# Mutating a minibinder against a HEAT repeat protein

The target is a HEAT repeat domain-containing protein from a Clostridiaceae bacterium.

Target sequence: MFAVTVQKVEKWAQKKKINKLISKGLSSDNKEVRIAAISALGKCGDESAMHQLIGLLRDPDADIRCAVVEALGTMANPRSLEFVKQAMNNESDEKVREKAKWAVNQIREKIAKIEKE

Starting binder: QRPLTRAERRRAAYKKAEWHAEIAAFSIREVERDLRNSGGFKPSRVERLRKELARYRRIYRAYKRLMREAAQ

Computed backbone of the complex, before any changes:
């Protein structure tokens, strides 16, 4: 059996198998699997995960875009700020735009915290 | 709901590759900035930045090539 499941994605996340999350999770035909992989990548903080998530900001599916902006906000890597701001400003879906606004605030809070340290 | 035509698939491939090239270009600029400001960094941190820069440059060139191929 070759189908990727949410349970497999969760196992890969626990074991920090970033390459599997990217190569098998993000490419799945199953939307629930893709969303699970996006969430897992947001928690890992890896630079390659950030590039892949930024690439998905223009996904045609609003549910995917919403998961992506949430993941980028969770990661809060300052290098993503300008991309998330552009996504927020260009977003037509109200739910996604609100989540992107939350993500911008999370990243700004992280930047402010870093500057105080 | 219909399948994309060949031309539509090529335009989509071009736009996707273009977006990824833009992401890589931004990352290149950020790493280059860090390297310019690396006067106090340990040699190992500088080496990691150089490896990261080389990786993003390879990614950038790969996506620029895909853009050219999709534009033919």
């Amino acid at each position: 059996m070759f189908a990727v499941t949410v349970q497999k994605v969760e196992k890969w996340a626990q074991k920090k198998k970033i390459n599997k999350l990217i190569s098998k999770g993000l490419s799945s035909d199953n939307k629930e699997v893709r969303i699970a992989a996006i969430s897992a990548l947001g928690k890992c903080g890896d630079e390659s995960a950030m590039h892949q998530l930024i690439g998905l900001l223009r996904d045609p599916d609003a549910d995917i875009r919403c998961a992506v902006v949430e993941a980028l906000g969770t990661m809060a890597n300052p290098r993503s700020l300008e991309f998330v701001k552009q996504a927020m400003n260009n977003e037509s879906d109200e739910k996604v735009r609100e989540k992107a606004k939350w993500a911008v605030n999370q990243i700004r809070e992280k930047i402010a915290k870093i500057e105080k340290e | 709901q219909r399948p994309l035509t060949r031309a539509e698939r090529r335009r989509a491939a071009y736009k996707k590759a273009e977006w990824h090239a833009e992401i890589a270009a931004f990352s290149i600029r950020e790493v280059e900035r860090d390297l310019r400001n690396s006067g106090g960094f340990k040699p190992s941190r500088v080496e990691r930045l150089r490896k990261e820069l080389a990786r993003y440059r390879r990614i950038y060139r790969a996506y620029k090539r895909l853009m050219r191929e999709a534009a033919q």

All structures and changes in binding described here come from computation, not from measurement.

## Around the target's R79, R58 and E47

The first candidate carries D34->P, in the binder's first helix, where the aspartate forms a salt bridge with the target's R79. Predicted affinity decreases relative to the starting binder, which remains the parent sequence. The mutant cannot be placed on the target with confidence. Proline removes the negative charge and lacks the backbone NH that a helix uses for hydrogen bonding, so either change could be responsible.

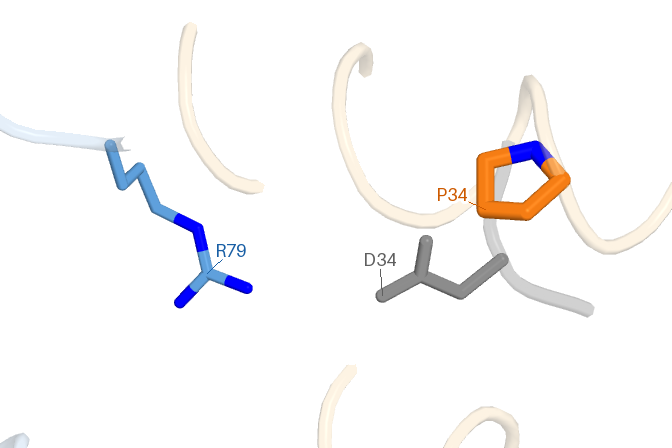
D34->P beside the target's R79, with the old side chain in gray, the new one in orange and target residues in blue. These views use one predicted model apiece and draw its polar contacts as dashes; the text follows the consensus of the predictions, so the two can differ.

Next comes E22->W, also in the first helix, at a glutamate that only grazes the target's R58. Modelled binding worsens, and no reliable pose emerges. So light a contact explains little, though a bulky neutral ring may suit the neighborhood of an arginine less well than a carboxylate does.

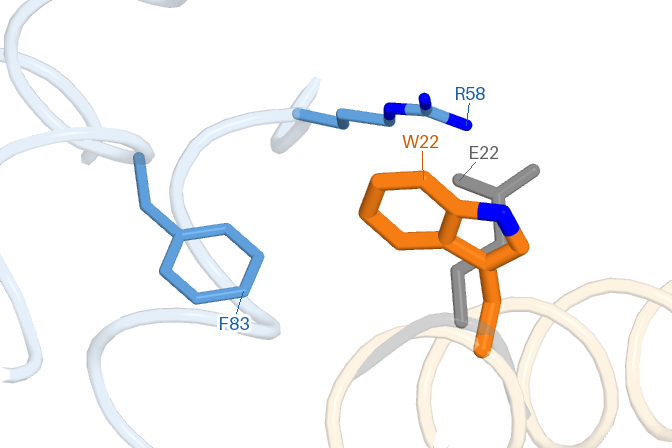
E22->W with the target's R58 and F83.

In the binder's second helix, Y56->K replaces a tyrosine that brushes the target's E47 and H51. The mutation is expected to weaken binding greatly. The binder's position becomes uncertain, leaving no new contacts to inspect. One possibility is that another positive charge is unwelcome on a helix already rich in arginine and lysine.

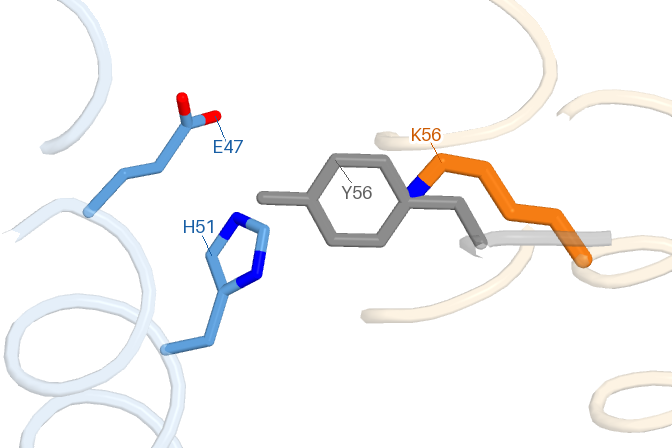
Y56->K with the target's E47 and H51.

Back on the first helix, E30->N changes a glutamate that both rests against the target's R79 and pairs with its charge. Computed affinity falls below that of the parent sequence, and the complex has no dependable arrangement. Asparagine is neutral and one carbon shorter. The lost reach may matter, since a polar group must get close to its partner to form a hydrogen bond.

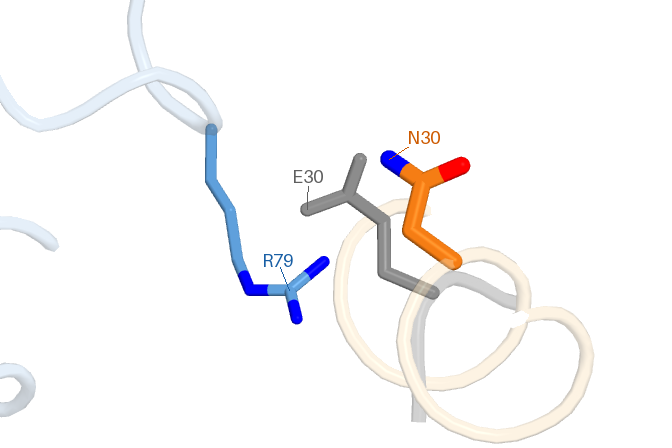
E30->N with the target's R79.

D34->Y puts an aromatic ring in place of the aspartate paired with the target's R79. Predicted binding worsens sharply, and the model settles on no trustworthy pose. Tyrosine can stack against arginine in some settings, but here it probably sacrifices the salt bridge while adding bulk that is hard to accommodate.

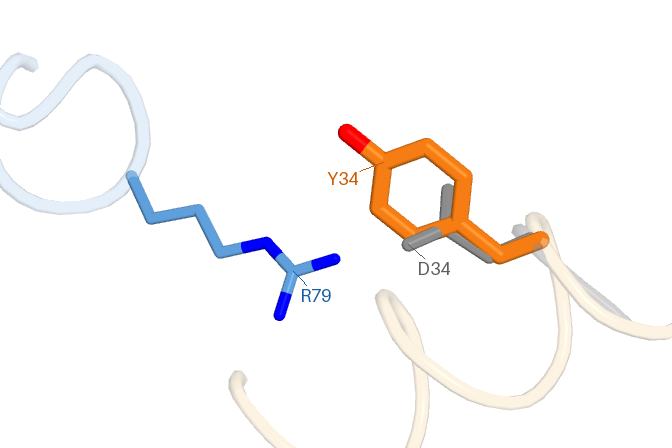
D34->Y, laid onto the pose of the parent sequence, with the target's R79.

D34->N alters the same salt-bridging aspartate, exchanging its carboxylate for an amide. This is expected to weaken binding, and again the docking is uncertain. Because asparagine keeps nearly the same size and shape, the comparison is especially informative: it suggests that the negative charge itself matters at position 34.

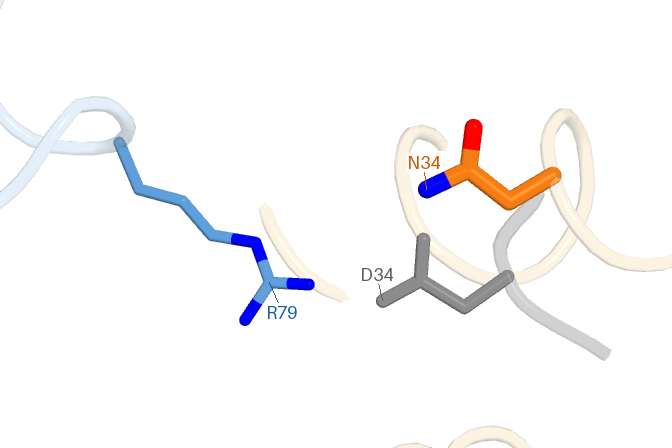
D34->N with the target's R79.

## The second helix beside the target's H51

The binder's I59 lies just within reach of the target's H51, and the next candidate carries I59->H. Predicted affinity is maintained. The histidine touches H51 as lightly as the isoleucine does, while the binder's S27 gains a hydrogen bond to H51 without evident benefit. Position 59 seems too peripheral for this swap to count, and the parent sequence is unchanged.

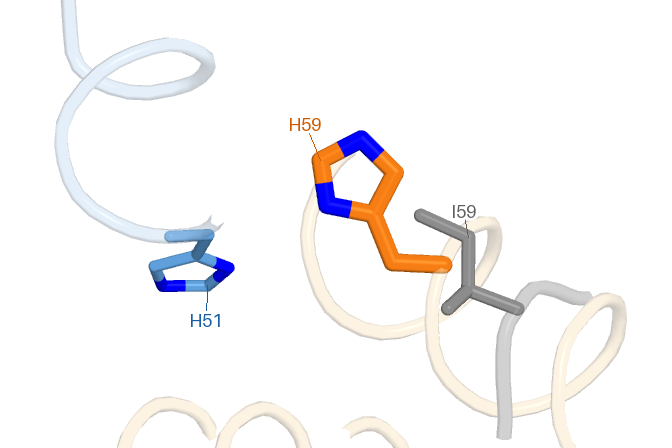
I59->H with the target's H51.

Y56->D places a short acidic residue where the tyrosine skims the target's E47 and H51. Modelled binding holds, and the mutation is not kept. The aspartate retains a faint contact with H51, and the binder's R55 now leans on E47. The aromatic ring therefore appears dispensable, which suggests that the earlier loss with lysine has more to do with adding that side chain than with removing tyrosine.

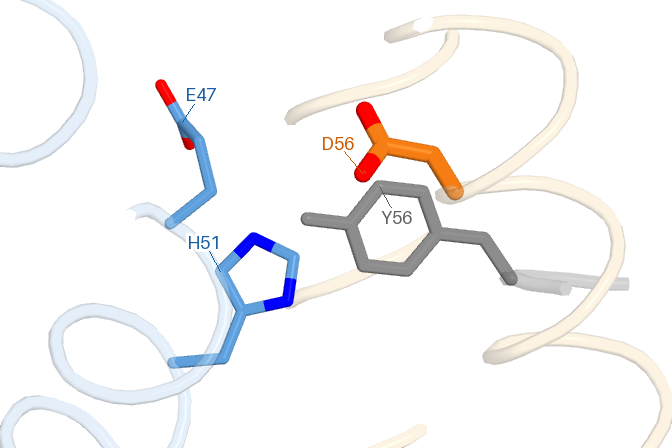
Y56->D with the target's E47 and H51.

## The first helix across the target's F83

F26->R replaces a phenylalanine in the first helix that packs against the target's F83. The mutation is expected to improve binding greatly, and this candidate becomes the parent sequence. Arginine still lies against F83 and adds a hydrogen bond to the target's Q86. On the second helix, R55 gains packing with the target's E47, and Y63 with its H51.

The likely advantage is that arginine does two jobs: its long side chain covers the aromatic ring while its tip reaches a polar partner. That seems to outweigh the nearby positive charge of the target's R58.

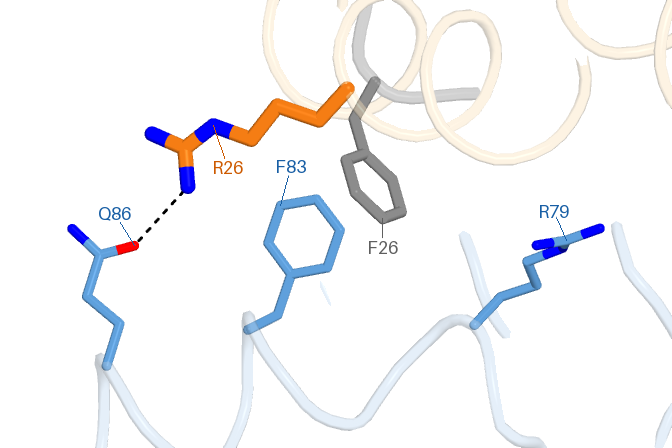
F26->R with the target's R79, F83 and Q86.

One helical turn along, E30->Q neutralizes the glutamate that forms a salt bridge with the target's R79. Computed affinity increases over the parent sequence, and the mutation is carried forward alongside R26. Glutamine packs against R79, and hydrogen bonds both to the backbone of R79 and to the target's E82.

An amide can donate hydrogen bonds, which a charged carboxylate cannot, and it avoids repelling E82. Asparagine has the same group but fared worse, probably because it is too short, although it was tried before R26 was present.

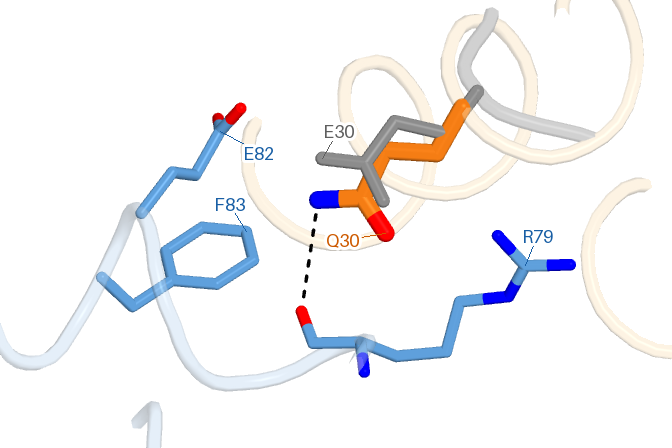
E30->Q with the target's R79, E82 and F83.

S27->L changes the binder's neighboring serine, which makes only a glancing contact with the target's F83. Predicted binding improves, so L27 joins R26 and Q30 in the parent sequence. Leucine nestles against the target's M50, R79 and F83, and the binder's H20 gains a backbone hydrogen bond with H51. Methionine, phenylalanine and the carbon stem of arginine offer a largely nonpolar surface, and leucine probably fills space there that serine leaves empty.

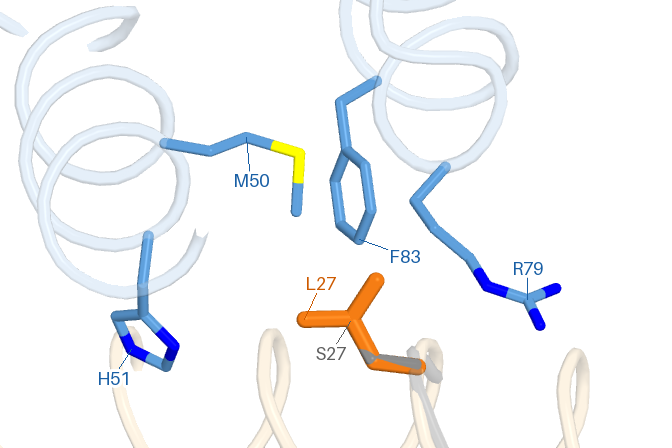
S27->L with the target's M50, H51, R79 and F83.

L27->Y enlarges the side chain now seated against the target's M50, R79 and F83. It is expected to weaken binding severely, and leucine stays. Tyrosine touches all three residues and also reaches the target's H51 and I54. However, the binder's H20 loses its backbone hydrogen bond with H51, and R26 no longer packs on the target's E82. The ring probably crowds the site and shifts the helix. Touching more of the target does not necessarily mean fitting it better.

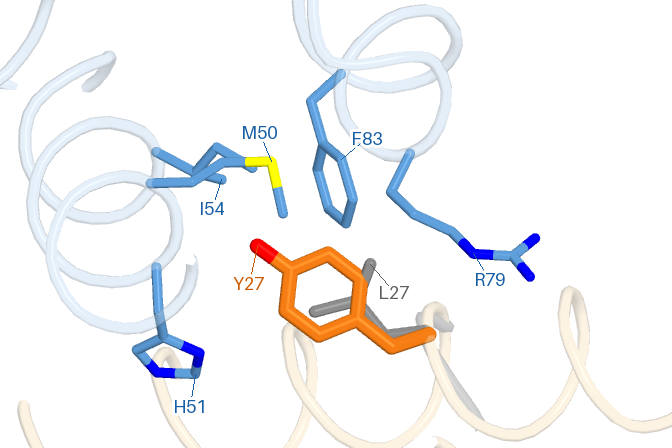
L27->Y with the target's M50, H51, I54, R79 and F83.

L27->A trims the same leucine, with its contacts to M50, R79 and F83, to a methyl group. Modelled affinity drops far below that of the parent sequence. Alanine makes no consistent contact with the target. The binder's W19 picks up packing on F83, but R26 and Q30 both lose their contacts with the target's E82. Taken together, serine, alanine and tyrosine suggest that this site needs a medium-sized hydrophobic residue, which may also hold its neighbors in position.

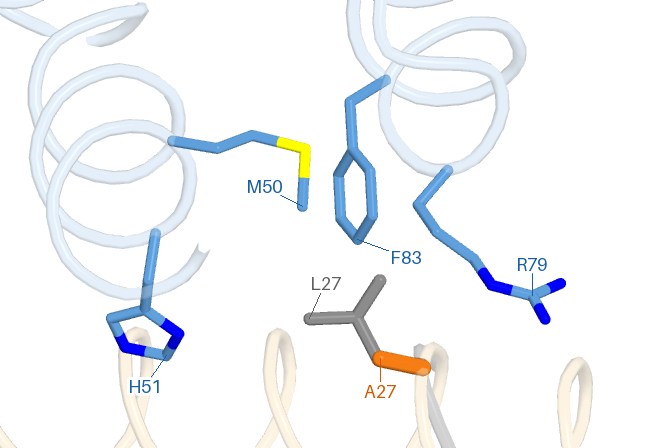
L27->A with the target's M50, H51, R79 and F83.

## Polar contacts at the target's E47, H51 and R79

On the second helix, E52->Q removes the charge from another glutamate paired with the target's R79. Predicted binding holds, and the parent sequence keeps E52. Glutamine hydrogen bonds to the target's E47 and R79, and the binder's Q30 gains a hydrogen bond to R79. Meanwhile, the backbone hydrogen bond between the binder's H20 and H51 disappears, as does the bond from the binder's Y63 to the target's Q52. The gains and losses plausibly cancel.

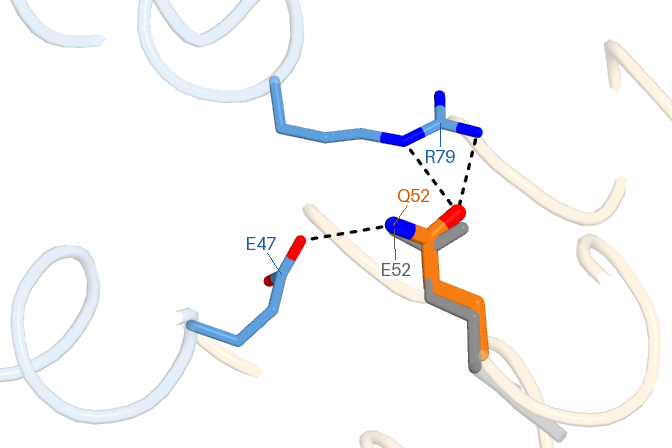
E52->Q with the target's E47 and R79.

R55->Y replaces a second-helix arginine that lies against the target's E47 and forms a salt bridge with it. The mutation is expected to leave binding about as it is, and is not adopted. Tyrosine preserves the packing without the charge pair. This salt bridge may contribute little, as is common when water competes for both partners, or the ring may make up for its loss.

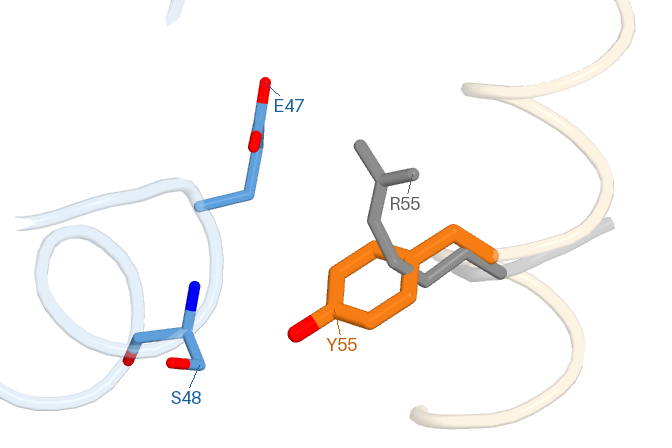
R55->Y with the target's E47 and S48.

In the first helix, H20->M changes a histidine that packs against the target's H51 and hydrogen bonds to it, with one bond involving backbone. Computed affinity is maintained, so the histidine remains. Methionine keeps the backbone bond and the packing, loses the other hydrogen bond, and extends to the target's Q52. Covering this surface seems to serve about as well as the polar contact it replaces.

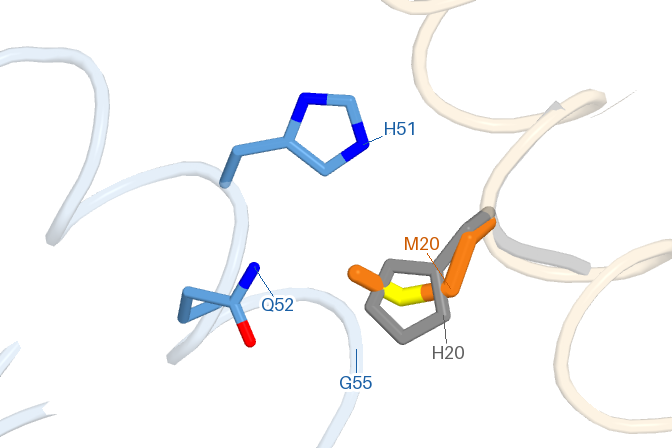
H20->M with the target's H51, Q52 and G55.

D34->E lengthens by one carbon the aspartate that pairs with the target's R79. Modelled binding holds, and the parent sequence stands. Glutamate forms the same salt bridge. It is the only replacement tried here that keeps the negative charge and the only one without a predicted cost, although the others were made in the starting binder. Charge thus appears to matter more than exact length.

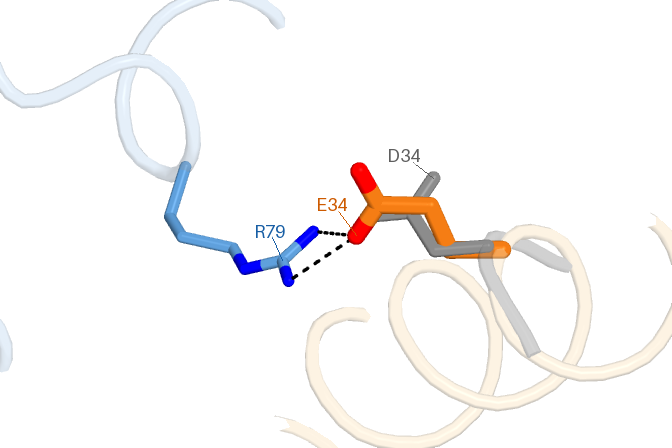
D34->E with the target's R79.

## The complex as a whole

The best design combines F26->R, S27->L and E30->Q. It is predicted to bind far better than the starting binder, and its interface is modelled with confidence.

Final binder: QRPLTRAERRRAAYKKAEWHAEIAARLIRQVERDLRNSGGFKPSRVERLRKELARYRRIYRAYKRLMREAAQ

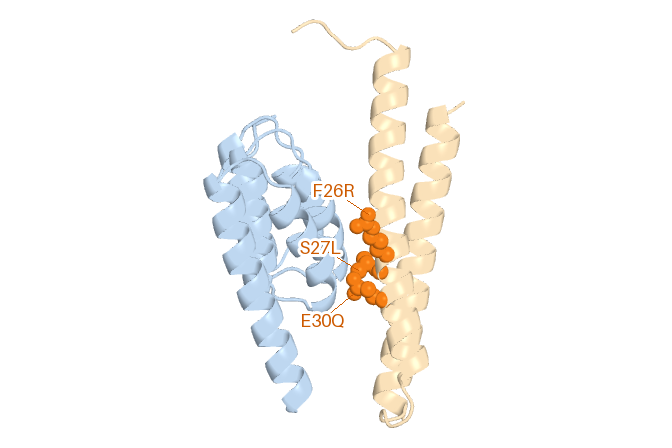
The whole final complex, with the target in pale blue, the binder in pale orange and the side chains that differ from the start as orange spheres.

## What the target wants from a binder

The predictions favor a binder whose first helix fits closely over the target's M50, R79 and F83 and reaches the polar groups around them. Position 27 does best with leucine, with smaller residues and the bulkier tyrosine both less favorable. At position 26, arginine is preferred to phenylalanine, covering F83 while bonding to Q86. At position 30, glutamine supplies a neutral amide long enough to engage R79 and E82. Position 34 favors an acid facing R79, either aspartate or glutamate.

The binder's W19 and I23 continue the interface along the target's H51, I54, G55 and R58, and Y63 meets H51 and Q52. These positions were never mutated, so their preferences are unknown. Positions 20, 52, 55 and 59 each tolerate the one replacement tried, and position 56 accepts aspartate.

The predictions argue against tryptophan at 22, alanine or tyrosine at 27, asparagine at 30, loss of the acid at 34, and lysine at 56. They also favor judging each salt bridge separately: the one from position 34 appears important, those from 52 and 55 seem replaceable, and the one from 30 is better traded for well-placed hydrogen bonds.